# Fitting a helical minibinder to a single-stranded DNA-binding protein

Exposed β-strands pose a mixed chemical problem: a binder must cover nonpolar side chains while accommodating the backbone groups and charges around them. Here the strands belong to the single-stranded DNA-binding protein of *Magnetospirillum*, and the binder is a 79-residue helical miniprotein. All structures and binding effects are computed, not measured.

Target sequence: MYNLNTVMLAGRLGADAEIKTLPGGKGKVASFSLAVDRSYKDSTGKWHNETDWFRVVTFQPTLIDKVLAKQGTKGRLVFVQGALRQRNWNDKDTGEVRSSVEIEVDNTGGITAVVEDKA

Starting binder: SDDEDLEAGVRFLIRFLERLVAMLAARYGRRARGVIRRVEREIRRARRRIGREHERLLRSLARSVEEISRFIEEVRRRQ

Predicted structure:
């Protein structure tokens, strides 16, 4: 078997996590944007700072209720392990096929939030 | 309970770090020896203390992830 799809990220929520109840009593979904900073030095010695933005999604009730509902606030430091998921849809205005990649966290991964001390 | 939730977070972060240590050893070899030993020491300390002081353990383990991140960034600089 040669299928492998796992991603490990550490970063901060860009805004409070969004939690939605799925129709028909099908549980909940939570999502948030995760900012991951990256610094590098170019060939001239000048430092540059970049931020990569990732969308994280989970349907896991324990992660939603015990982590994100309690601590999933803007700026919170979080650690994520999940899988890349490609989503496709048609743009309602143009009809174009649109695609994005998200990180989905299921029971083989996880999300942990950390409250930082000031000292 | 909140304490059980924090304990689950500690256990997750230990596994997260163990995977990073394995990657460091495989990719960087002896270059990563120092950071690996320091992080492994923190993992061992955390395992002995599971059941108490979970917020402190989470912060300590989070700092170990940052240390690994800084090591990788340092190695990736030109040269």
């Amino acid at each position: 078997m040669y299928n492998l799809n796992t991603v490990m990220l550490a970063g901060r929520l860009g805004a409070d996590a969004e939690i939605k109840t799925l129709p028909g009593g099908k549980g909940k979904v939570a999502s948030f944007s995760l900012a991951v900073d990256r610094s590098y030095k170019d060939s001239t010695g000048k430092w540059h700072n970049e931020t990569d933005w990732f969308r994280v999604v989970t349907f896991q009730p324990t992660l939603i209720d015990k982590v994100l509902a309690k601590q999933g606030t803007k700026g919170r430091l979080v650690f994520v392990q999940g899988a890349l998921r490609q989503r496709n849809w048609n743009d309602k205005d143009t009809g174009e096929v649109r695609s994005s990649v998200e990180i989905e966290v299921d029971n083989t991964g996880g999300i942990t939030a950390v409250v930082e001390d000031k000292a | 309970s909140d304490d059980e939730d924090l304990e689950a977070g500690v256990r997750f972060l230990i596994r997260f770090l163990e995977r990073l240590v394995a990657m460091l050893a495989a990719r960087y070899g002896r270059r990563a020896r120092g950071v690996i030993r320091r992080v492994e020491r923190e993992i061992r300390r955390a395992r002995r203390r599971i059941g108490r002081e979970h917020e402190r353990l989470l912060r300590s383990l989070a700092r170990s992830v940052e240390e690994i991140s800084r090591f990788i960034e340092e190695v990736r600089r030109r040269q």

Each design makes substitutions in the running best, which is initially the starting binder.

## Design 1: phenylalanine 12 to valine

Binder Phe12, in helix 1, rests against target Phe79, Gln81, Gly110 and Thr112. What is the predicted effect of valine on binding?

Result: Negative. No reliable bound structure emerges. Valine is probably too short to span this patch.

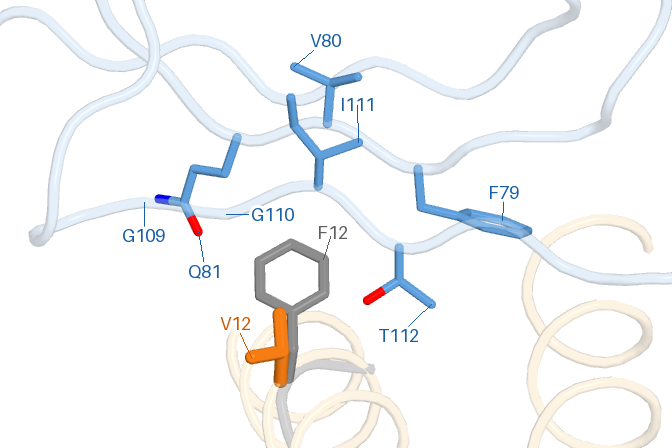
Phenylalanine 12 (gray) to valine (orange), overlaid on the earlier pose, with target Phe79, Gln81, Gly110 and Thr112 (blue). Throughout, dashed lines are the polar contacts of just the one model drawn; some don't hold up in repeat predictions, and the text doesn't count them.

## Design 2: leucine 13 to valine, arginine 78 to isoleucine

Binder Leu13 touches target Phe79, while binder Arg78, in helix 3, has no lasting contact. Is this variant predicted to bind more strongly or more weakly than the running best?

Result: More weakly. Its placement is uncertain. Shortening Leu13 may loosen the packing, though either substitution could be responsible.

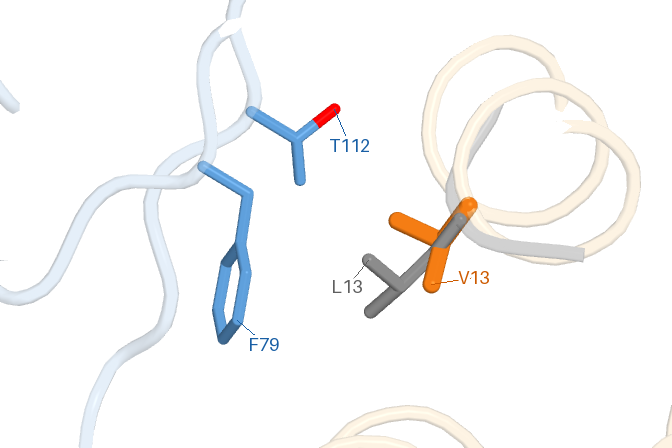
Leucine 13 to valine, overlaid on the earlier pose, with target Phe79 and Thr112.

## Design 3: arginine 19 to asparagine, arginine 77 to tyrosine

Binder Arg19 touches target Met8 and hydrogen-bonds to Gln81; binder Arg77 lies against target Trp47. In which direction do these substitutions push predicted binding?

Result: Upward, and both are carried forward. Asn19 keeps only Met8, while Tyr77 reaches target Tyr40, Lys41 and Trp47. Binder Arg59 gains a hydrogen bond to the target's Val115 backbone. Shedding a flexible, charged arginine beside nonpolar groups may help, but neither substitution is tested alone.

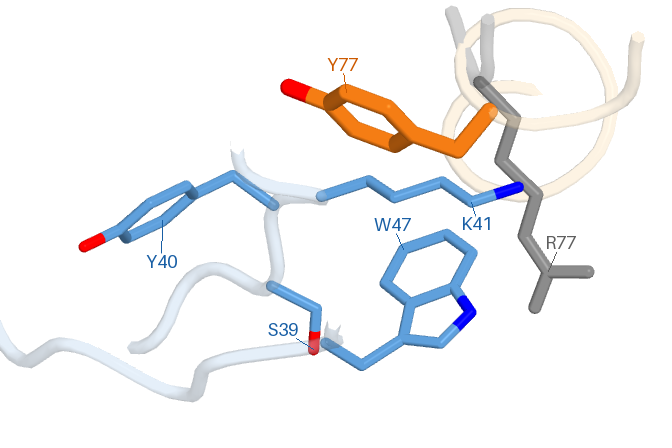
Arginine 77 to tyrosine, with target Tyr40, Lys41 and Trp47.

## Design 4: glutamate 53 to aspartate

Binder Glu53 sits in a loop, without persistent target contact. If we shorten it to aspartate, do we lose predicted affinity?

Result: No, we gain it, and Asp53 joins the running best. It makes no persistent contact either, so the contacts leave this gain unexplained.

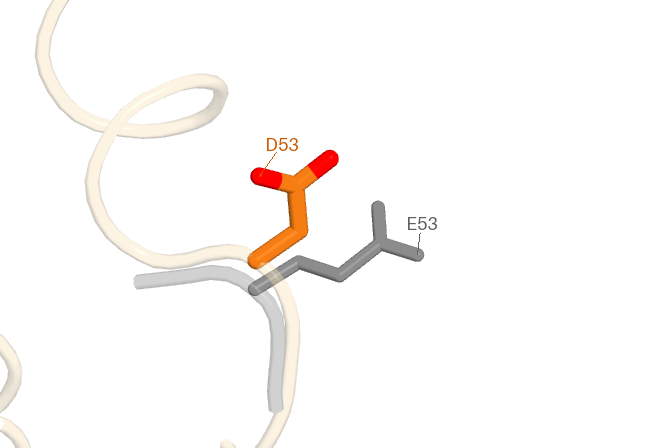
Glutamate 53 to aspartate, with no target residue close enough to draw.

## Design 5: leucine 13 to methionine, phenylalanine 16 to histidine

Both helix 1 residues touch target Phe79, and Phe16 also meets target Met8. What is the pair's effect on modelled binding?

Result: Strongly negative. The binder finds no dependable position. Polar histidine may suit this greasy patch poorly, although the methionine could contribute.

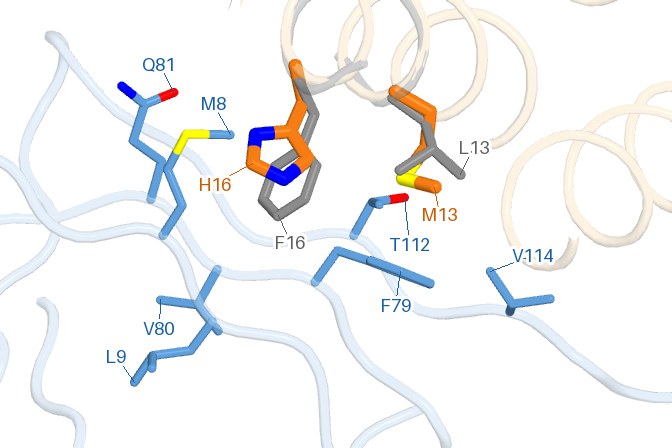
Phenylalanine 16 to histidine and leucine 13 to methionine, overlaid on the earlier pose, with target Met8 and Phe79.

## Design 6: leucine 6 to asparagine, leucine 20 to tyrosine, arginine 59 to tyrosine

Binder Leu6 grazes target Gln71, and binder Leu20 touches target Met8. Arg59, in binder helix 3, contacts the target's Val115 backbone and Glu116 and forms a salt bridge with Asp117. Is this variant a stronger or weaker predicted binder than the running best?

Result: Weaker. Asn6 still grazes Gln71, and Tyr20 only brushes Met8. Tyr59 lies against target Val114 and Glu116, without the salt bridge or hydrogen bond. Those losses may outweigh new contacts elsewhere with target Leu9, Val80 and Val115.

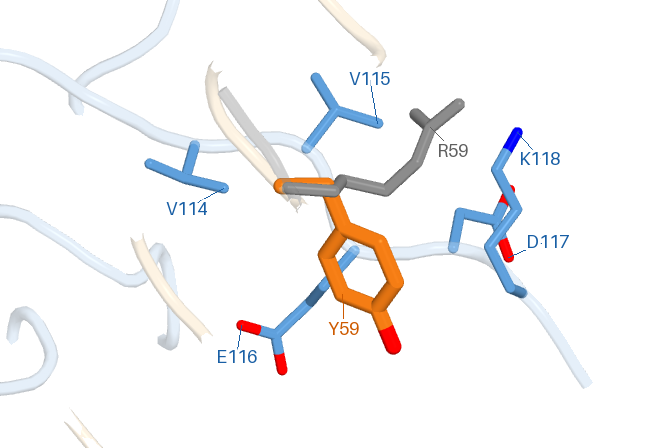
Arginine 59 to tyrosine, with target Val114, Val115, Glu116 and Asp117.

## Design 7: leucine 6 to tyrosine, leucine 20 to glutamate, arginine 59 to glutamate

The same binder residues face target Gln71, Met8 and the Val115–Asp117 loop, respectively. In which direction does this combination push computed binding?

Result: Sharply downward. No convincing complex forms. Glu59 plausibly repels the acidic loop, and Glu20 would put a charge beside nonpolar Met8.

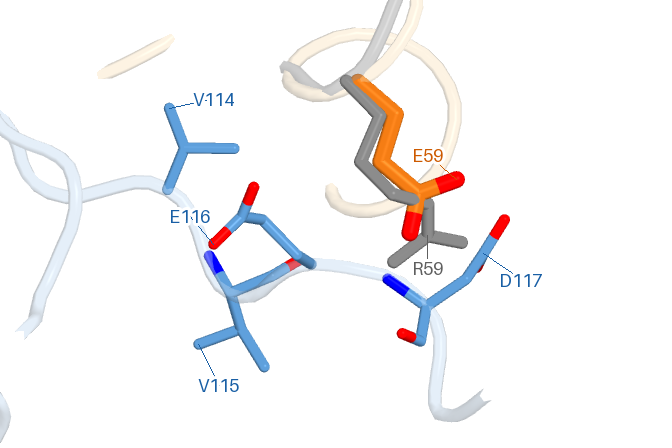
Arginine 59 to glutamate, overlaid on the earlier pose, with target Glu116 and Asp117.

## Design 8: phenylalanine 16 to isoleucine, glutamate 73 to serine

Binder Phe16 covers target Met8 and Phe79; binder Glu73, in helix 3, hydrogen-bonds to the target's Ser39 backbone. If we replace both, do we lose predicted affinity?

Result: Yes, it falls steeply. The binding geometry is unresolved. Branched isoleucine probably cannot reproduce a flat ring's packing, though serine's share is unknown.

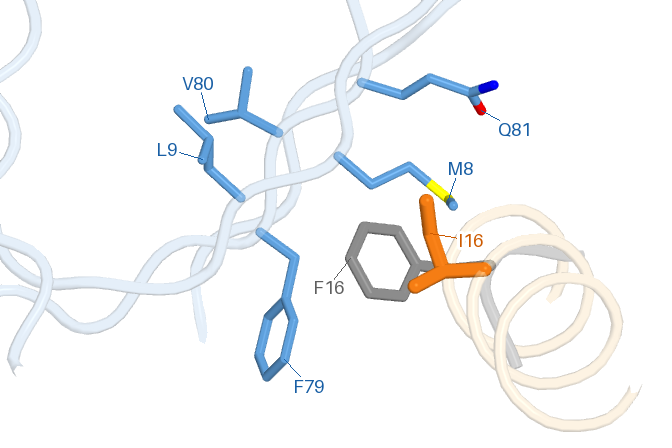
Phenylalanine 16 to isoleucine, with target Met8 and Phe79.

## Design 9: leucine 6 to valine, phenylalanine 12 to proline, glutamate 73 to methionine

These binder residues respectively brush target Gln71, cover the patch around Phe79 and Gly110, and bond to Ser39. What is the expected effect on binding?

Result: Very negative. No trustworthy pose results. Proline removes the ring and probably distorts helix 1, making it the likeliest cause among the three.

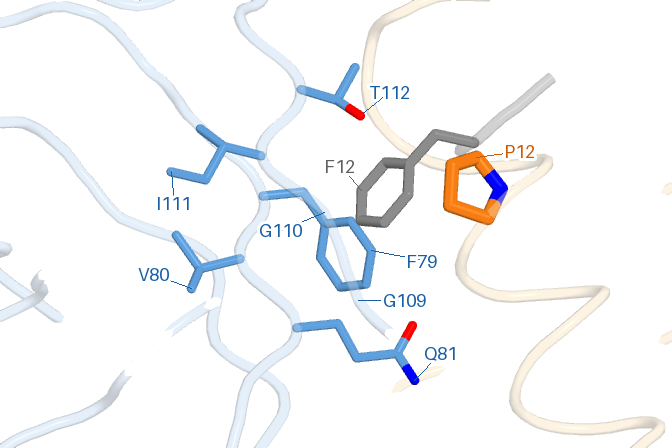
Phenylalanine 12 to proline, with target Phe79, Gln81, Gly110 and Thr112.

## Design 10: aspartate 2 to glutamate, phenylalanine 16 to methionine, leucine 20 to asparagine

Binder Asp2 forms a salt bridge with target Lys70. Binder Phe16 and Leu20 share target Met8, with Phe16 also meeting target Phe79. Is the variant predicted to be stronger or weaker than the running best?

Result: Much weaker. It cannot be placed reliably. Glutamate preserves the charge, so lost nonpolar packing seems the likelier explanation.

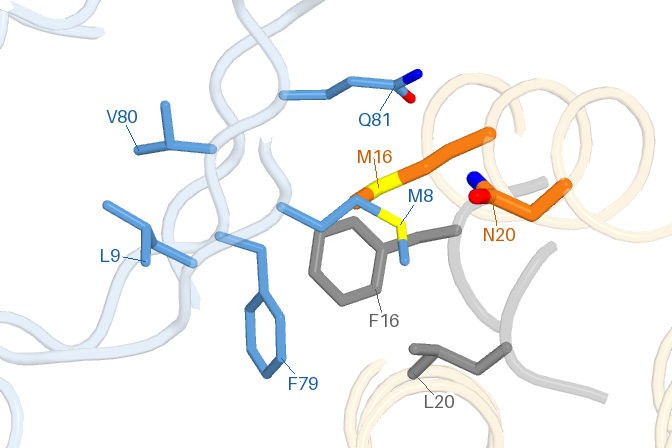
Phenylalanine 16 to methionine and leucine 20 to asparagine, with target Met8 and Phe79.

## Design 11: tyrosine 77 to threonine

In the running best, binder Tyr77 touches target Ser39, Tyr40 and Trp47. In which direction does threonine push predicted binding?

Result: Nowhere; it stays about level, and the running best keeps tyrosine. Thr77 touches only Tyr40, suggesting that the ring's extra contacts add little.

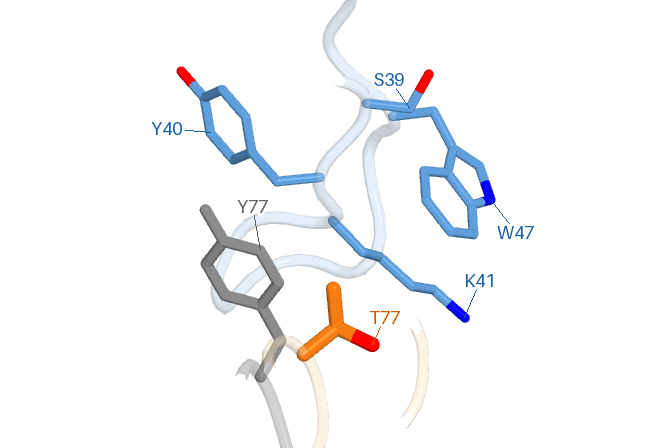
Tyrosine 77 to threonine, with target Ser39, Tyr40 and Trp47.

## Design 12: alanine 62 to valine

Binder Ala62, in helix 3, nestles against target Phe79 and Val114. If we enlarge it to valine, do we lose modelled affinity?

Result: Yes, a great deal. No well-defined complex emerges. Two extra methyl groups probably crowd a spot where the helix approaches the target closely.

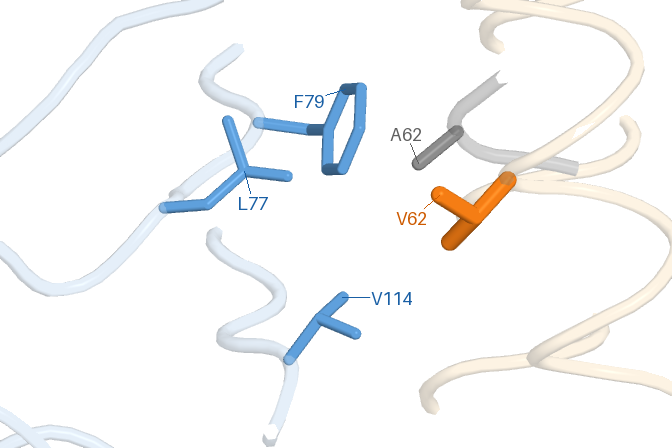
Alanine 62 to valine, with target Leu77, Phe79 and Val114.

## Design 13: phenylalanine 12 to methionine

Binder Phe12 spans target Phe79, Gln81, Gly110 and Thr112. What is methionine's predicted effect on binding?

Result: Strongly negative. Met12 touches only target Val80 and Gly110, and binder Glu73 loses its hydrogen bond. Nonpolar character alone seems insufficient without the ring's broad face.

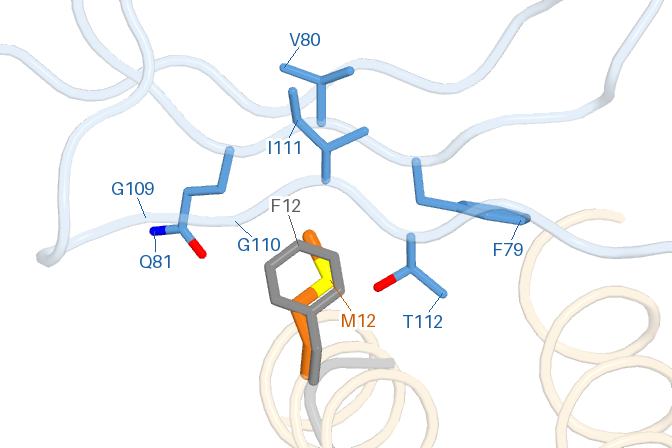
Phenylalanine 12 to methionine, with target Phe79, Val80 and Gly110.

## Design 14: leucine 20 to glycine

Binder Leu20 leans on target Met8. Is the glycine variant a stronger or weaker predicted binder than the running best?

Result: Neither; it is about on par, and leucine stays. The Met8 contact disappears, as does binder Glu73's hydrogen bond, so both appear dispensable.

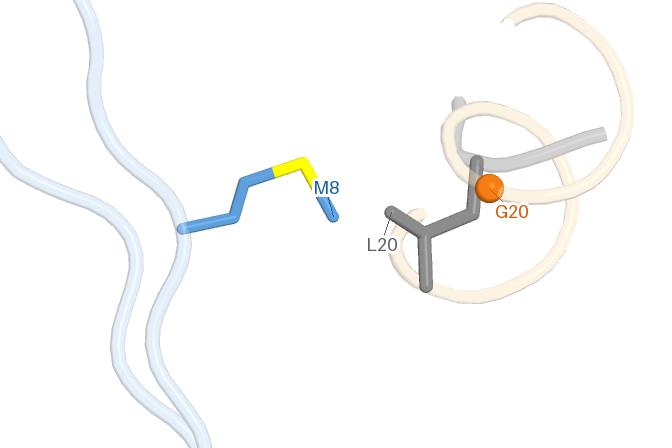
Leucine 20 to glycine, with target Met8.

## Design 15: leucine 20 to phenylalanine, glutamate 73 to asparagine

Binder Leu20 and Glu73 contact target Met8 and the Ser39 backbone, respectively. In which direction does this pair push computed binding?

Result: Downward. Phe20 retains Met8, while Asn73 merely skims Ser39. Design 14 tolerates losing the hydrogen bond, so added bulk at 20 or asparagine's low helix preference may matter more.

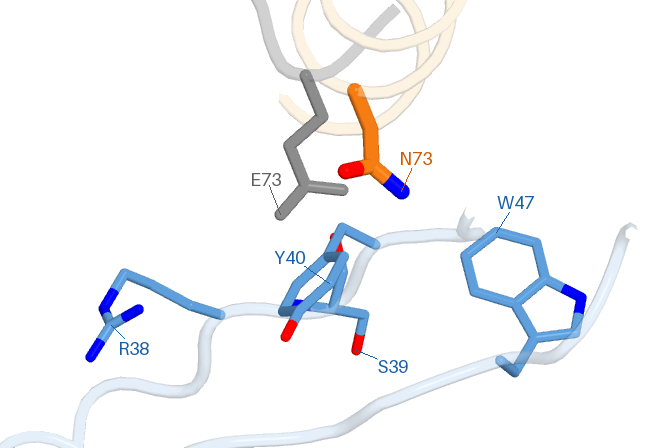
Glutamate 73 to asparagine, with target Ser39 and Trp47.

## Design 16: phenylalanine 16 to tryptophan

Binder Phe16 sits against target Met8 and Phe79. If we install tryptophan, do we lose predicted affinity?

Result: Yes, it drops sharply. Yet Trp16 keeps both contacts, adds target Leu9 and hydrogen-bonds to the target's Val80 backbone. The contacts do not explain the loss; perhaps the larger ring strains the fit.

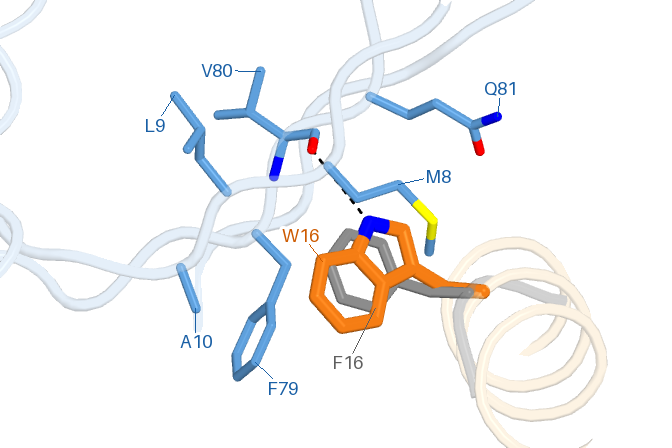
Phenylalanine 16 to tryptophan, with target Met8, Leu9, Phe79 and Val80.

## Design 17: asparagine 19 to threonine, tyrosine 77 to tryptophan

Binder Asn19 touches target Met8, and binder Tyr77 meets target Ser39, Tyr40 and Trp47. What is the expected effect on binding?

Result: Neutral, and neither substitution is kept. Thr19 retains Met8. Trp77 contacts target Tyr40, Lys41 and Trp47 and hydrogen-bonds to the Ser39 backbone, while binder Glu73 loses its bond there. Both positions seem accommodating.

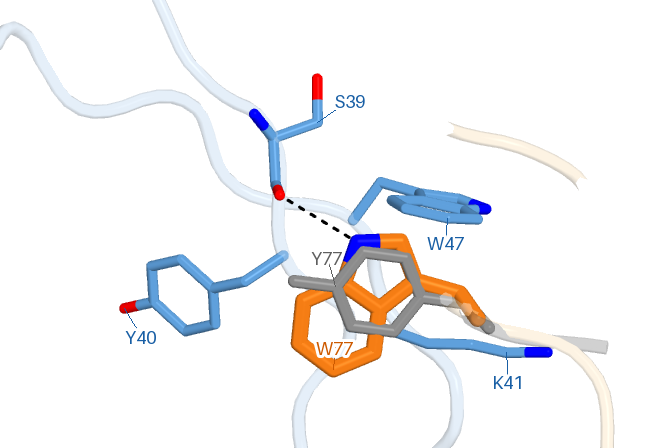
Tyrosine 77 to tryptophan, with target Ser39, Tyr40, Lys41 and Trp47.

## Design 18: alanine 25 to arginine, arginine 56 to glutamine, glutamate 73 to leucine

Binder Ala25 (helix 1) and Arg56 (helix 3) lack stable target contacts; Glu73 bonds to the target's Ser39 backbone. Is this variant predicted to be stronger or weaker than the running best?

Result: Stronger, and all three are kept. Arg25 and Gln56 make no lasting contact, while Leu73 settles against target Ser39 and Trp47. Nonpolar packing on that ring may help, but leucine's contribution is not isolated.

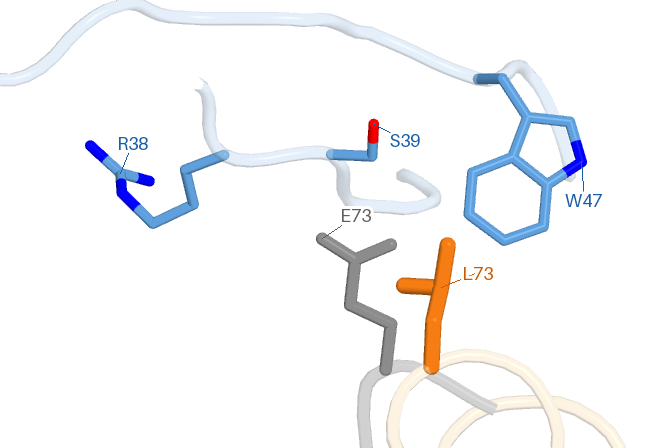
Glutamate 73 to leucine, with target Arg38, Ser39 and Trp47.

## What this target wants from a binder

Design 18 is the overall best, with far better predicted binding than the start. It carries the new residues Asn19, Arg25, Asp53, Gln56, Leu73 and Tyr77.

Final binder: SDDEDLEAGVRFLIRFLENLVAMLRARYGRRARGVIRRVEREIRRARRRIGRDHEQLLRSLARSVEEISRFILEVRYRQ

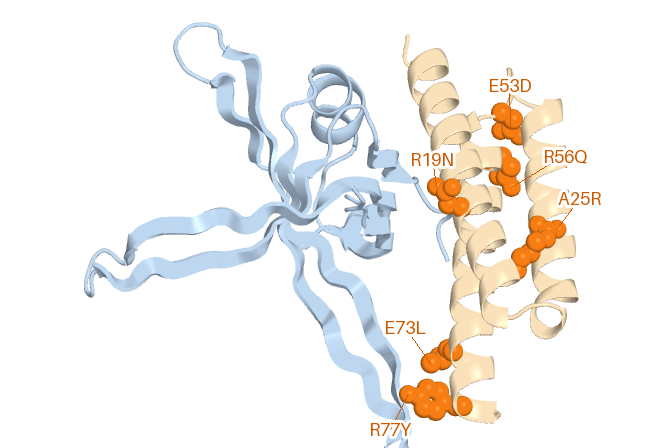
The final complex, with the target pale blue, the binder pale orange and substituted side chains as orange spheres.

The predictions favor a closely fitted nonpolar core around target Phe79 and Met8: phenylalanine at binder positions 12 and 16 and a small alanine at 62, supported by Leu13 and Val65. Around it, they favor binder Arg59 facing the target's acidic loop, although that position changes only alongside others. Binder Asp2 and Asp5 pair with target Lys70, and binder Leu73 and Tyr77 cover target Trp47.

Binder positions 19, 20 and 77 appear more forgiving, and Asp53 improves predicted binding without a steady contact. The predictions argue against replacing either core phenylalanine, even with a larger ring, and against enlarging Ala62. Less directly, they disfavor proline within helix 1 and negative charge opposite target Glu116 and Asp117.